# Recognizing a molybdopterin synthase sulfur carrier subunit with an antibody Fv

A binder at this site had to accommodate aromatic rings, a helix bearing opposite charges, and a glycine-ended tail that offered little but backbone. The target was the molybdopterin synthase sulfur carrier subunit of a Flavobacteriaceae bacterium. All structures and binding outcomes described here were computed, and none was measured.

Target: MKVEIRFFGQLIDKLGLAVYELEVSVLKFEAVRDGIEQAFPALKSMSYQLAQNNAIIEGETALDQSAIDVFPPFSGG

Starting Fv: VH: QVQLVQSGAEVKKPGSSVKVSCKASGGTYSFYEVSWVRQAPGQGLEWMGGIILKLGQTNYAQKFQGRVTITADESTSTAYMELSSLRSEDTAVYYCARYPDPDEEDSSDYGRGKHIWGQGTTVTVSS VL: QSALTQPASVSASPGQSITISCTGTSSDVELLDFVSWYQQHPGKAPKLLIFDVSKRPSGVSHRFSGSKSGNTASLTISGLQAEDEADYYCASNNKNAREVFGTGTKVTVL

Computed backbone of the complex, before any changes:
């Protein structure tokens, strides 16, 4: 299955891209998190949040095919 | 050119509240985050809190938890910071700052140094 | 929230180089992955000089450079000029995703 990942703010600066197509075997939080961190190892040591449909993804929630947003920690302006 | 324009200076009495506005205008960037930072006279910068606009999710510095409320009205591109139970030590310049969303049509400068600051709002708390 | 510690002041003559340190003092700020540096002249809003540890926004002089080692980030100003006299702040995040500013450094050009 393919899902679009969108990075925001300081994550774009760190990773060098804003959008990534992720392939996962199942649309679940852990599979998406693990897939993202395998593609971008730098994220393993960083704080970030995953969201879908403008809601934070928590626990073992089943996800839909909508894009997944990745938010960094708050930055000062 | 995106600008953040804040509401004007305020003089307040102890125990009252202040609500400062921050309006974004003049640009094509959207914003994912608004942060509020204050600076008391002769002091350093102090982060108060922020909001992730798409989520409506707020996070506040522990020092201000319970006294600060950050909101946004996306229809007017305006964010607000309200500080209650004002004391004399709340006298400061209050800044808003925004970090833009990625702009797919302008891929050359995603997030890179696009921190936008408002001009500051002086709040004076005196009896 | 934990502070990032900076020297209170640094001074040097025009043309010299200075380095301002920014050190996390607790486990809450030991991750310096998103270090920013700001310059602030009196009466002005802060201006971003460095983001993502070492990157310069467009229009910022190459005289400003940033680095990190361990739990310490550094801003270096080379070829010091009179207009560099200002306050300088680092910023990063604690592990609770909250912004933290350093204690600030006043730079004086002699």
């Amino acid at each position: 299955m393919k899902v679009e990942i969108r990075f925001f703010g300081q994550l774009i600066d760190k990773l060098g891209l804003a959008v990534y197509e992720l392939e996962v075997s199942v649309l679940k939080f852990e599979a998406v998190r693990d897939g993202i961190e395998q593609a971008f190892p730098a994220l393993k040591s960083m704080s970030y949040q995953l969201a879908q449909n403008n809601a934070i993804i928590e626990g073992e929630t089943a996800l839909d095919q909508s894009a997944i947003d990745v938010f960094p920690p708050f930055s000062g302006g | 050119q995106v600008q953040l324009v804040q509401s004007g200076a305020e003089v307040k009495k102890p125990g009252s509240s202040v609500k400062v506005s921050c309006k974004a205008s003049g640009g094509t960037y959207s914003f994912y985050e608004v942060s509020w930072v204050r600076q008391a006279p002769g002091q350093g910068l102090e982060w108060m809190g922020g909001i992730i606009l798409k989520l409506g999710q707020t996070n506040y510095a522990q020092k201000f938890q319970g006294r600060v409320t950050i909101t946004a009205d996306e229809s007017t591109s305006t964010a607000y910071m309200e500080l209650s139970s004002l004391r004399s030590e709340d006298t400061a310049v209050y800044y808003c700052a925004r970090y833009p969303d990625p702009d797919e049509e302008d891929s050359s400068d995603y997030g890179r140094g696009k921190h936008i600051w408002g001009q500051g709002t002086t709040v004076t708390v005196s009896s | 929230q934990s502070a990032l510690t900076q020297p209170a002041s640094v001074s040097a003559s025009p043309g010299q180089s200075i380095t301002i340190s920014c050190t996390g003092t607790s486990s809450d700020v030991e991750l310096l992955d998103f270090v920013s540096w700001y310059q602030q002249h009196p009466g002005k809003a802060p201006k971003l000089l460095i983001f993502d540890v070492s990157k310069r926004p467009s229009g910022v002089s190459h005289r400003f450079s940033g680095s990190k080692s361990g739990n310490t980030a550094s801003l270096t100003i080379s070829g010091l000029q009179a207009e560099d006299e200002a306050d300088y702040y680092c910023a990063s995040n604690n592990k609770n995703a909250r912004e933290v500013f350093g204690t600030g450094t006043k730079v004086t050009v002699l």

Numbering is sequential along each chain and follows no antibody scheme. Binder residues are marked VH or VL; unmarked residues belong to the target. Each variant was made from, and compared with, the best design so far, called the template.

## 1. VH p.Gln57Phe + VH p.Tyr110Trp + VL p.Phe34Arg

VH Gln57 hydrogen-bonded to Gln49, while VH Tyr110 had no lasting contact. VL Phe34, in CDR-L1, lay against Gln10, Lys14, Met46 and Pro73.

The variant's affinity was estimated to be far lower than the template's. No reliable pose emerged, but replacing a ring with a positive charge near Lys14 may have contributed.

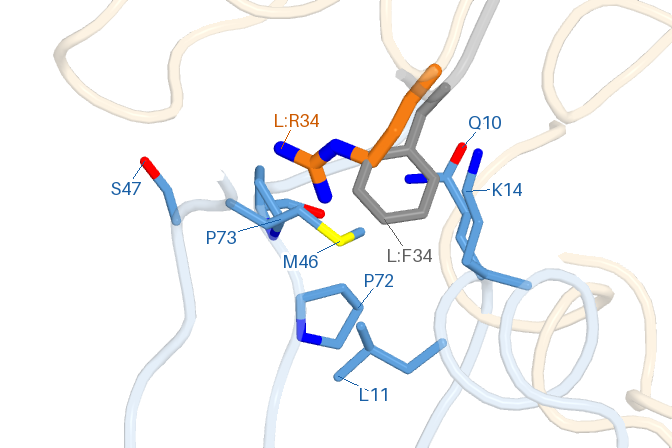
VL p.Phe34Arg overlaid on the template's pose near Gln10, Lys14 and Met46, with the old side chain gray, the new orange and target residues blue. Each close-up shows one of several predicted models, with close polar atoms joined by dashes; the description keeps to bonds found in a majority of the models.

## 2. VH p.Gly50Leu + VH p.Ile52Arg + VH p.Leu55Phe + VL p.Asp52Glu

In CDR-H2, VH Gly50 grazed Phe74, VH Ile52 contacted Phe71 and Phe74, and VH Leu55 covered Asn54, Ala55, Ile56 and Phe71. VL Asp52 formed a salt bridge with Lys14.

These mutations made for a much worse predicted binder, with no dependable placement. Added bulk and charge plausibly suited the aromatic patch poorly.

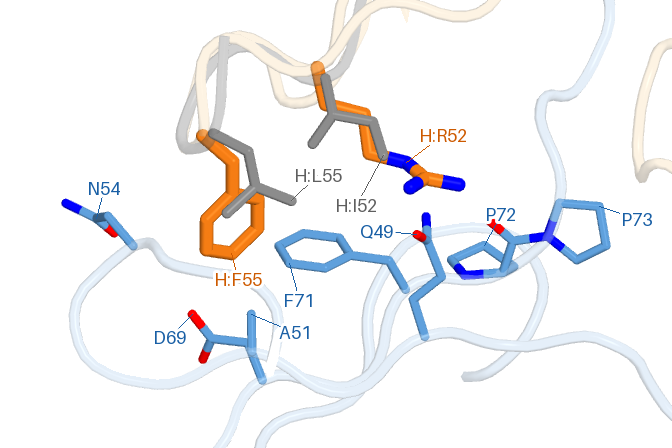
VH p.Leu55Phe + VH p.Ile52Arg overlaid on the template's pose near Asn54 and Phe71.

## 3. VH p.Ser35Val + VH p.Pro102Gln + VL p.Phe34Met

VH Ser35 hydrogen-bonded to the Ser75 backbone, VH Pro102 rested on Phe8 and Ile12, and VL Phe34 reached from the helix to Pro73.

The modelled interface bound worse. VH Gln102 kept the proline's partners, but VH Val35 only brushed the tail and VL Met34 missed Pro73. VH Tyr99 also lost its bond to Asp13. Removing a hydroxyl and a ring probably loosened the fit.

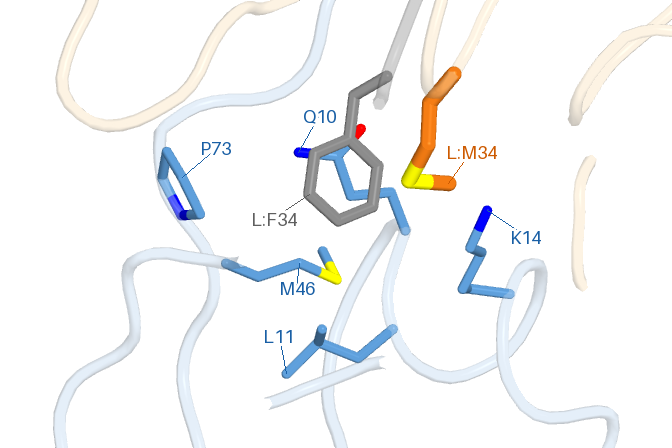
VL p.Phe34Met beside Gln10, Lys14, Met46 and Pro73.

## 4. VH p.Glu33Thr + VH p.Gly50Tyr + VH p.Asp101Tyr

VH Glu33, in CDR-H1, lay against Phe74 and hydrogen-bonded to Ser75. VH Gly50 and VH Asp101 only skimmed Phe74 and Phe8, respectively.

Affinity was estimated to be far below the template's, and the complex could not be modelled with confidence. A tyrosine in place of glycine may have crowded the space around Phe74.

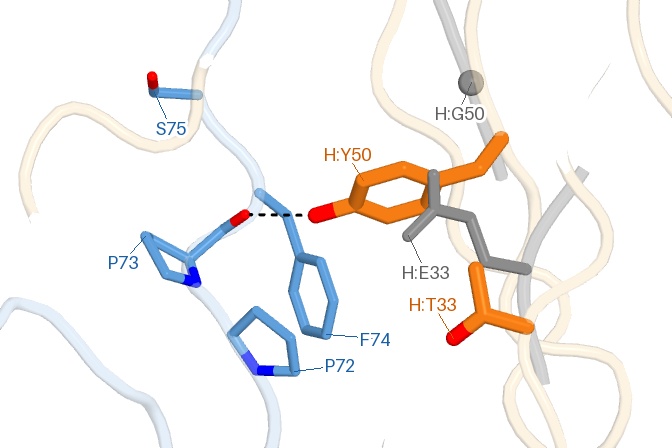
VH p.Glu33Thr + VH p.Gly50Tyr beside Phe74 and Ser75.

## 5. VH p.Ile52Met + VL p.Phe34Tyr + VL p.Ala97His

VH Ile52 touched Phe71 and Phe74, and VL Phe34 lay against Gln10, Lys14, Met46 and Pro73. VL Ala97, in CDR-L3, met Pro73 and bonded backbone to backbone with Phe74.

The combination made for a better predicted binder and became the template. VH Met52 retained both phenylalanines, and VL His97 kept Pro73 without the backbone bond. VL Tyr34 stayed on Gln10 and hydrogen-bonded to Asp13. A ring that could also donate a bond may have helped, although no mutation was tested alone.

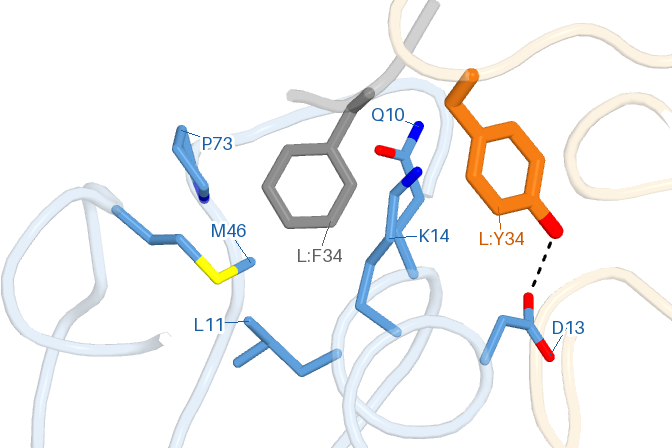
VL p.Phe34Tyr beside Gln10, Asp13 and Lys14.

## 6. VH p.Pro102Ser + VL p.Tyr34Phe + VL p.Lys55Arg

VH Pro102 now rested on Phe8 and Ala18. VL Tyr34 bonded to Asp13, and VL Lys55 to that residue's backbone.

The interface was predicted to bind much worse, and the pose moved. VL Arg55 kept the backbone bond, while VH Ser102 touched Ile12 instead of its former partners. VL Phe34 packed widely but could not bond to Asp13, suggesting a role for the hydroxyl; the proline's rigidity may also have mattered.

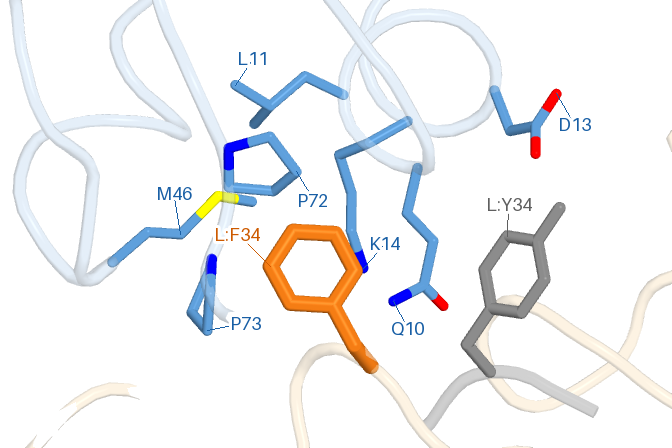
VL p.Tyr34Phe beside Gln10, Asp13, Met46 and Pro73.

## 7. VH p.Lys54Leu + VH p.Arg112Asp + VL p.Tyr34Gln + VL p.Asp52Asn

VH Lys54 lay on Phe8 and Phe71, near the like charge of Arg6. VH Arg112 bonded to Asp13 and the Gly76 backbone. VL Tyr34 engaged Gln10 and Asp13, and VL Asp52 paired with Lys14.

Estimated affinity fell far below the template's, with no credible pose. Neutralizing the partner of Lys14 and placing an acid near Asp13 probably undermined the charge match with the helix.

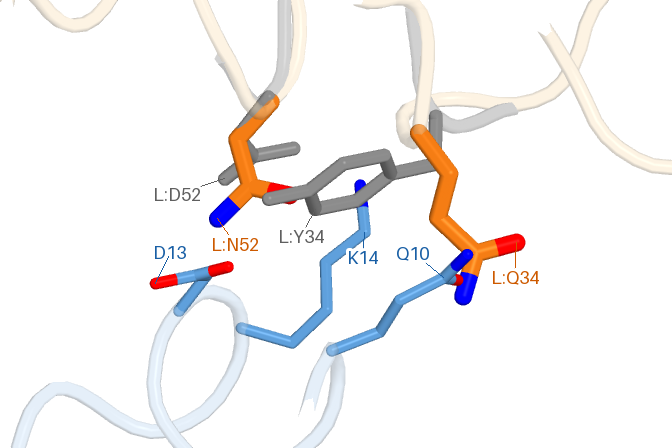
VL p.Tyr34Gln + VL p.Asp52Asn overlaid on the template's pose near Gln10, Asp13 and Lys14.

## 8. VH p.Leu55Val + VL p.Asn93Pro + VL p.Arg98Asn

VH Leu55 covered Asn54, Ile56 and Phe71. In CDR-L3, VL Asn93 bonded to the Ser75 backbone, and VL Arg98 made no persistent contact.

The mutations made for a much worse predicted binder. VH Val55 kept the same neighbours and VL Asn98 remained disengaged. VL Pro93 met Pro73 but gave up the Ser75 bond, and VL Tyr34 lost Asp13. Proline, which cannot donate a hydrogen bond, may also have reshaped the loop.

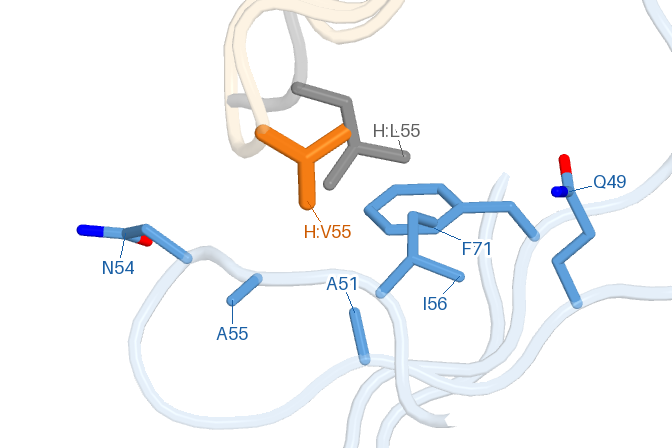
VH p.Leu55Val beside Asn54, Ile56 and Phe71.

## 9. VH p.Leu55Ala + VL p.Tyr34Phe + VL p.Asp52Gly + VL p.Glu99Lys

VH Leu55 rested on Asn54, Ile56 and Phe71. VL Tyr34 and VL Asp52 held Asp13 and Lys14, while VL Glu99 grazed Ser75 and Gly76.

The interface was computed to bind much worse, and its geometry remained uncertain. The likely costs were reduced nonpolar surface and the removal of a hydroxyl and a carboxylate facing the helix.

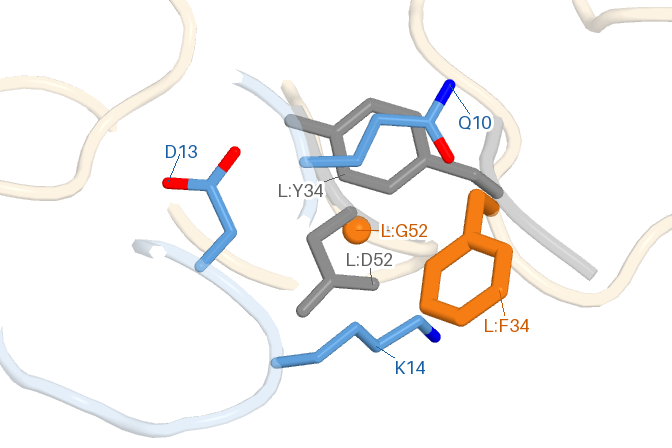
VL p.Tyr34Phe + VL p.Asp52Gly overlaid on the template's pose near Asp13 and Lys14.

## 10. VH p.Asp101Tyr + VH p.Ser108Ala + VH p.Arg112Pro

In CDR-H3, VH Asp101 brushed Phe8 and VH Ser108 had no regular partner. VH Arg112 bonded through its backbone to Asp13 and also reached the Gly76 backbone.

Affinity was estimated to be lower than the template's. VH Tyr101 gained Phe8 packing and a bond to Arg6, while VH Ala108 stayed unengaged. VH Pro112 lay against Ile12 and Gly16, but lacked a backbone NH. The lost bonds perhaps outweighed the gains.

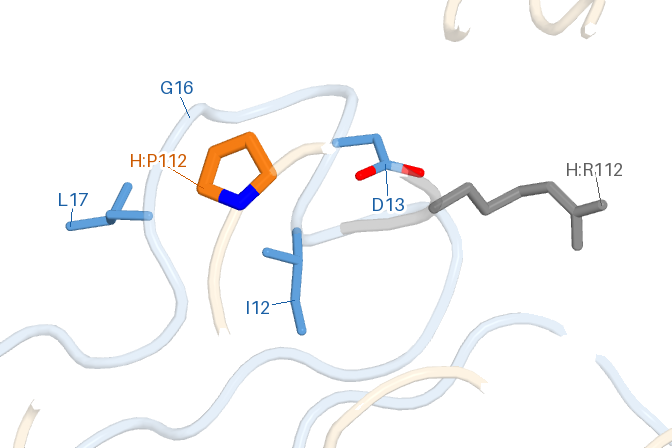
VH p.Arg112Pro near Ile12, Asp13 and Gly16, with the template overlaid on the new pose.

## 11. VH p.Tyr32Phe + VH p.Gly50Leu + VL p.Asn96Thr + VL p.Arg98Met

VH Tyr32 lay on Phe8 and Gly9, bonding to the latter's backbone. VH Gly50 skimmed Phe74; VL Asn96 and VL Arg98 had no stable partners.

This set made for a worse predicted binder with a displaced pose. VH Phe32 retained only Phe8, VL Thr96 grazed Pro73, and neither VH Leu50 nor VL Met98 engaged the target. The missing hydroxyl or the added bulk at VH 50 could have been responsible.

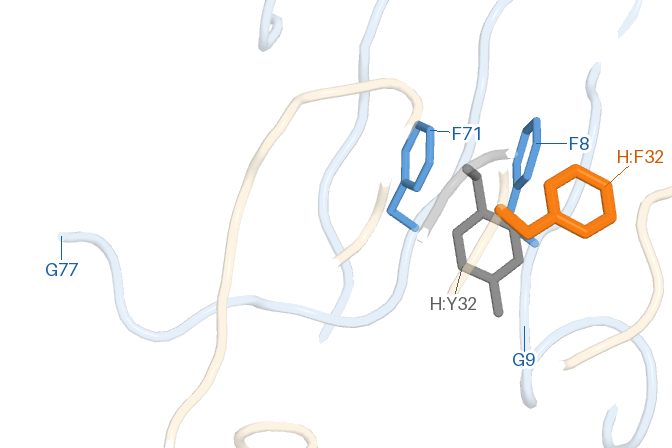
VH p.Tyr32Phe beside Phe8, Gly9 and Phe71.

## 12. VH p.Glu33Asn + VH p.Met52Leu + VH p.Asn59Tyr + VL p.Glu99Ala

VH Glu33, VH Met52 and VH Asn59 surrounded Phe74, with the methionine also touching Phe71. VL Glu99 made only glancing contact with Ser75 and Gly76.

The interface was predicted to bind much better, and this variant became the template. In a shifted pose, VH Asn33 and VH Leu52 kept their predecessors' partners, and VH Tyr59 added a bond to Gln49. VL Ala99 nestled against Phe74, Ser75 and Gly76, bonding backbone to backbone with Phe74. VH Lys54 regained a salt bridge to Asp69 seen in the starting design. Removing two acids may have let the tail and its terminal carboxylate settle closer, though the mutations' shares were inseparable.

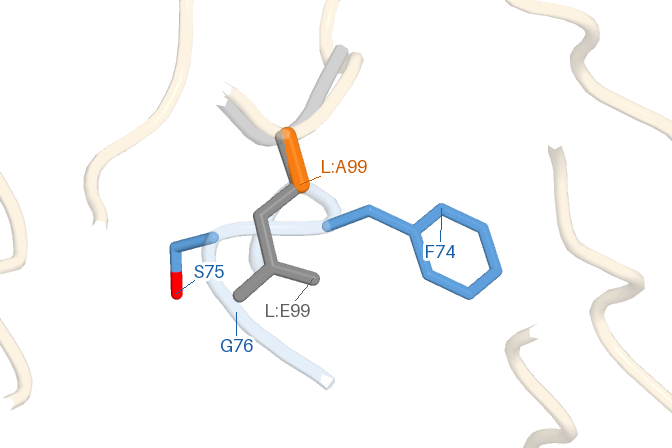
VL p.Glu99Ala near Phe74, Ser75 and Gly76, with the preceding template overlaid on the new pose.

## 13. VH p.Leu52Asp + VH p.Asp109Ser + VH p.Gly113Thr + VL p.Asp33Asn

VH Leu52 contacted Phe71 and Phe74, while VH Asp109 and VH Gly113 brushed Asp13. VL Asp33 touched Met46 and hydrogen-bonded to Ser47.

Estimated affinity was far lower than the template's, and no trustworthy pose resulted. As with the earlier arginine at VH 52, burying a charge against aromatic rings was a plausible penalty.

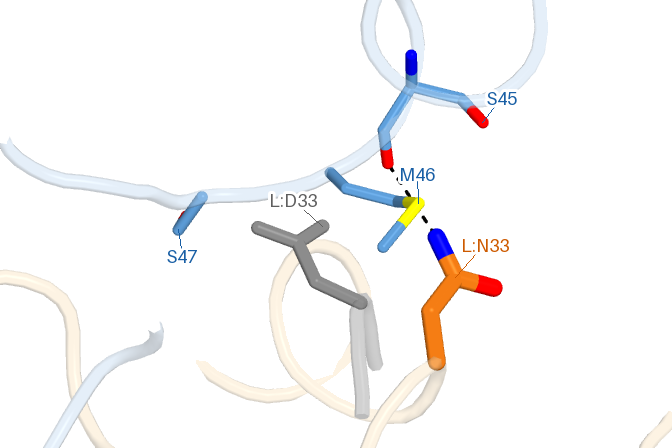
VL p.Asp33Asn beside Ser45, Met46 and Ser47.

## 14. VL p.Tyr34Gln + VL p.Phe51His + VL p.Lys55Asp + VL p.His97Gln

VL Tyr34 now contacted Gln10, Leu11, Met46, Ser47, Pro72, Pro73 and Ser75, bonding to the Ser47 backbone. VL Phe51 and VL Lys55 engaged Asp13. VL His97 lay on Tyr48, Gln49 and Pro73, with a backbone bond to Phe74.

The mutations made for a much worse predicted binder. VL Gln34 kept the Ser47 bond but covered less surface, and VL His51 barely reached the helix. VL Gln97 bonded to Ser47 but lost Tyr48 and Phe74. VL Asp55 formed a salt bridge with Lys14, yet new polar links apparently could not replace ring packing.

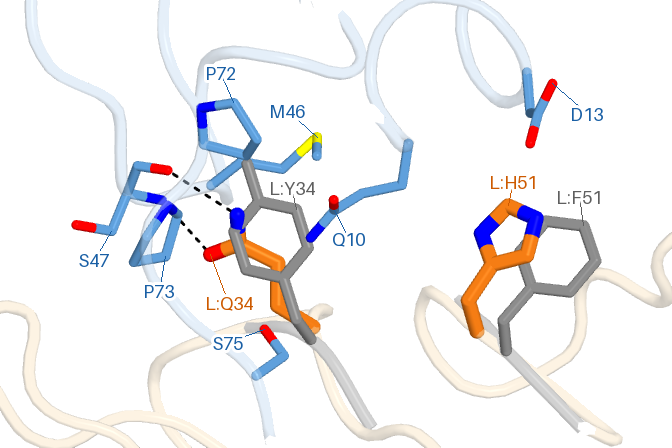
VL p.Tyr34Gln + VL p.Phe51His beside Gln10, Asp13, Ser47 and Pro73.

## 15. VH p.Ile51Met + VH p.Lys54His + VL p.His97Ile

VH Ile51 grazed Phe74, and VH Lys54 lay on Phe8 while pairing with Asp69. VL His97 engaged Tyr48, Gln49, Pro73 and Phe74.

The modelled interface bound much worse and had no well-defined arrangement. A shorter, mostly neutral histidine probably could not sustain the Asp69 salt bridge, and branched isoleucine may have fitted poorly where a flat ring had lain.

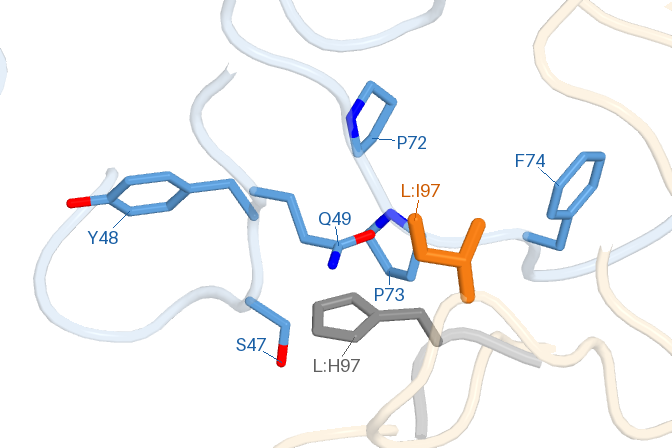
VL p.His97Ile overlaid on the template's pose near Tyr48, Gln49 and Pro73.

## 16. VH p.Val34Ile + VH p.Tyr59Asn + VL p.Ser36Arg

VH Val34 skimmed Phe74. VH Tyr59 rested on that ring and bonded to Gln49, and VL Ser36 bonded to the Ser75 backbone.

Affinity was estimated to be far below the template's. VH Ile34 remained marginal, and VH Asn59 kept Phe74 but lost Gln49. VL Arg36 preserved the Ser75 bond, but neighbouring contacts with the tail rearranged, suggesting crowding.

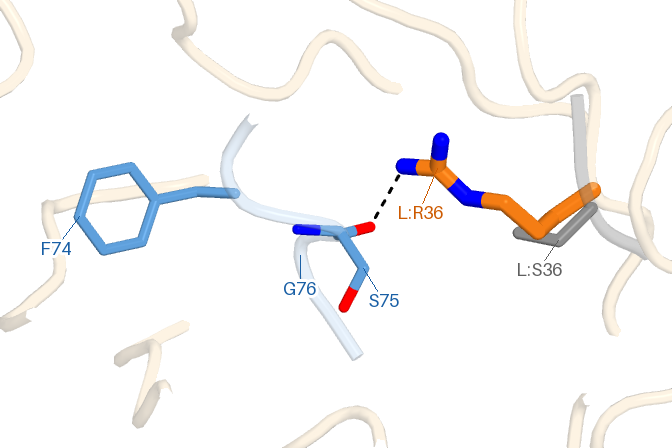
VL p.Ser36Arg beside Phe74, Ser75 and Gly76.

## The resulting design and the site's preferences

Variant 12 was the best overall, with a confidently modelled interface and far better predicted binding than the starting Fv. It carried VH p.Glu33Asn + VH p.Ile52Leu + VH p.Asn59Tyr + VL p.Phe34Tyr + VL p.Ala97His + VL p.Glu99Ala.

Final Fv: VH: QVQLVQSGAEVKKPGSSVKVSCKASGGTYSFYNVSWVRQAPGQGLEWMGGILLKLGQTYYAQKFQGRVTITADESTSTAYMELSSLRSEDTAVYYCARYPDPDEEDSSDYGRGKHIWGQGTTVTVSS VL: QSALTQPASVSASPGQSITISCTGTSSDVELLDYVSWYQQHPGKAPKLLIFDVSKRPSGVSHRFSGSKSGNTASLTISGLQAEDEADYYCASNNKNHRAVFGTGTKVTVL

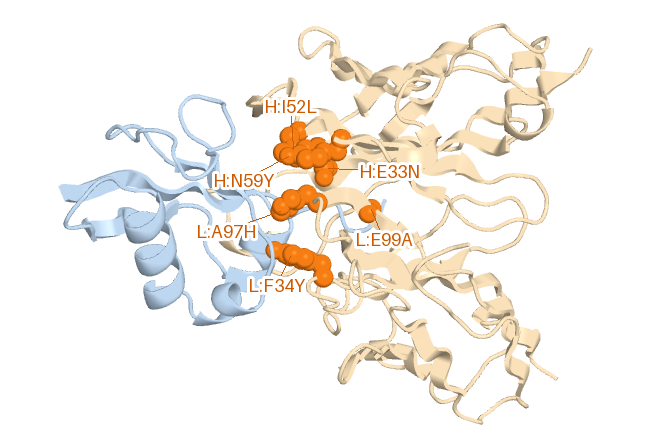
The final complex, with the target pale blue, the binder pale orange and side chains differing from the start as orange spheres.

Because mutations came in groups, individual preferences remained inferences. Around Phe8, Phe71 and Phe74, the predictions favored aliphatic side chains at VH 52 and VH 55, flanked by VH Tyr32 and by VH Tyr59, which also reached Gln49. Near Pro73 they favored rings: tyrosine at VL 34 and histidine at VL 97. The tail appeared best suited by neutral, compact neighbours such as VH Asn33, VH Ser35, VL Ser36 and VL Ala99, with hydrogen bonds directed at its backbone.

The predictions also favored keeping VL Asp52 opposite Lys14, VH Lys54 opposite Asp69, and donors such as VH Tyr99 facing Asp13. They weighed against charge at VH 52, bulk at VH 50 or VL 36, proline at hydrogen-bonding loop positions, and trading packed rings for flexible polar side chains.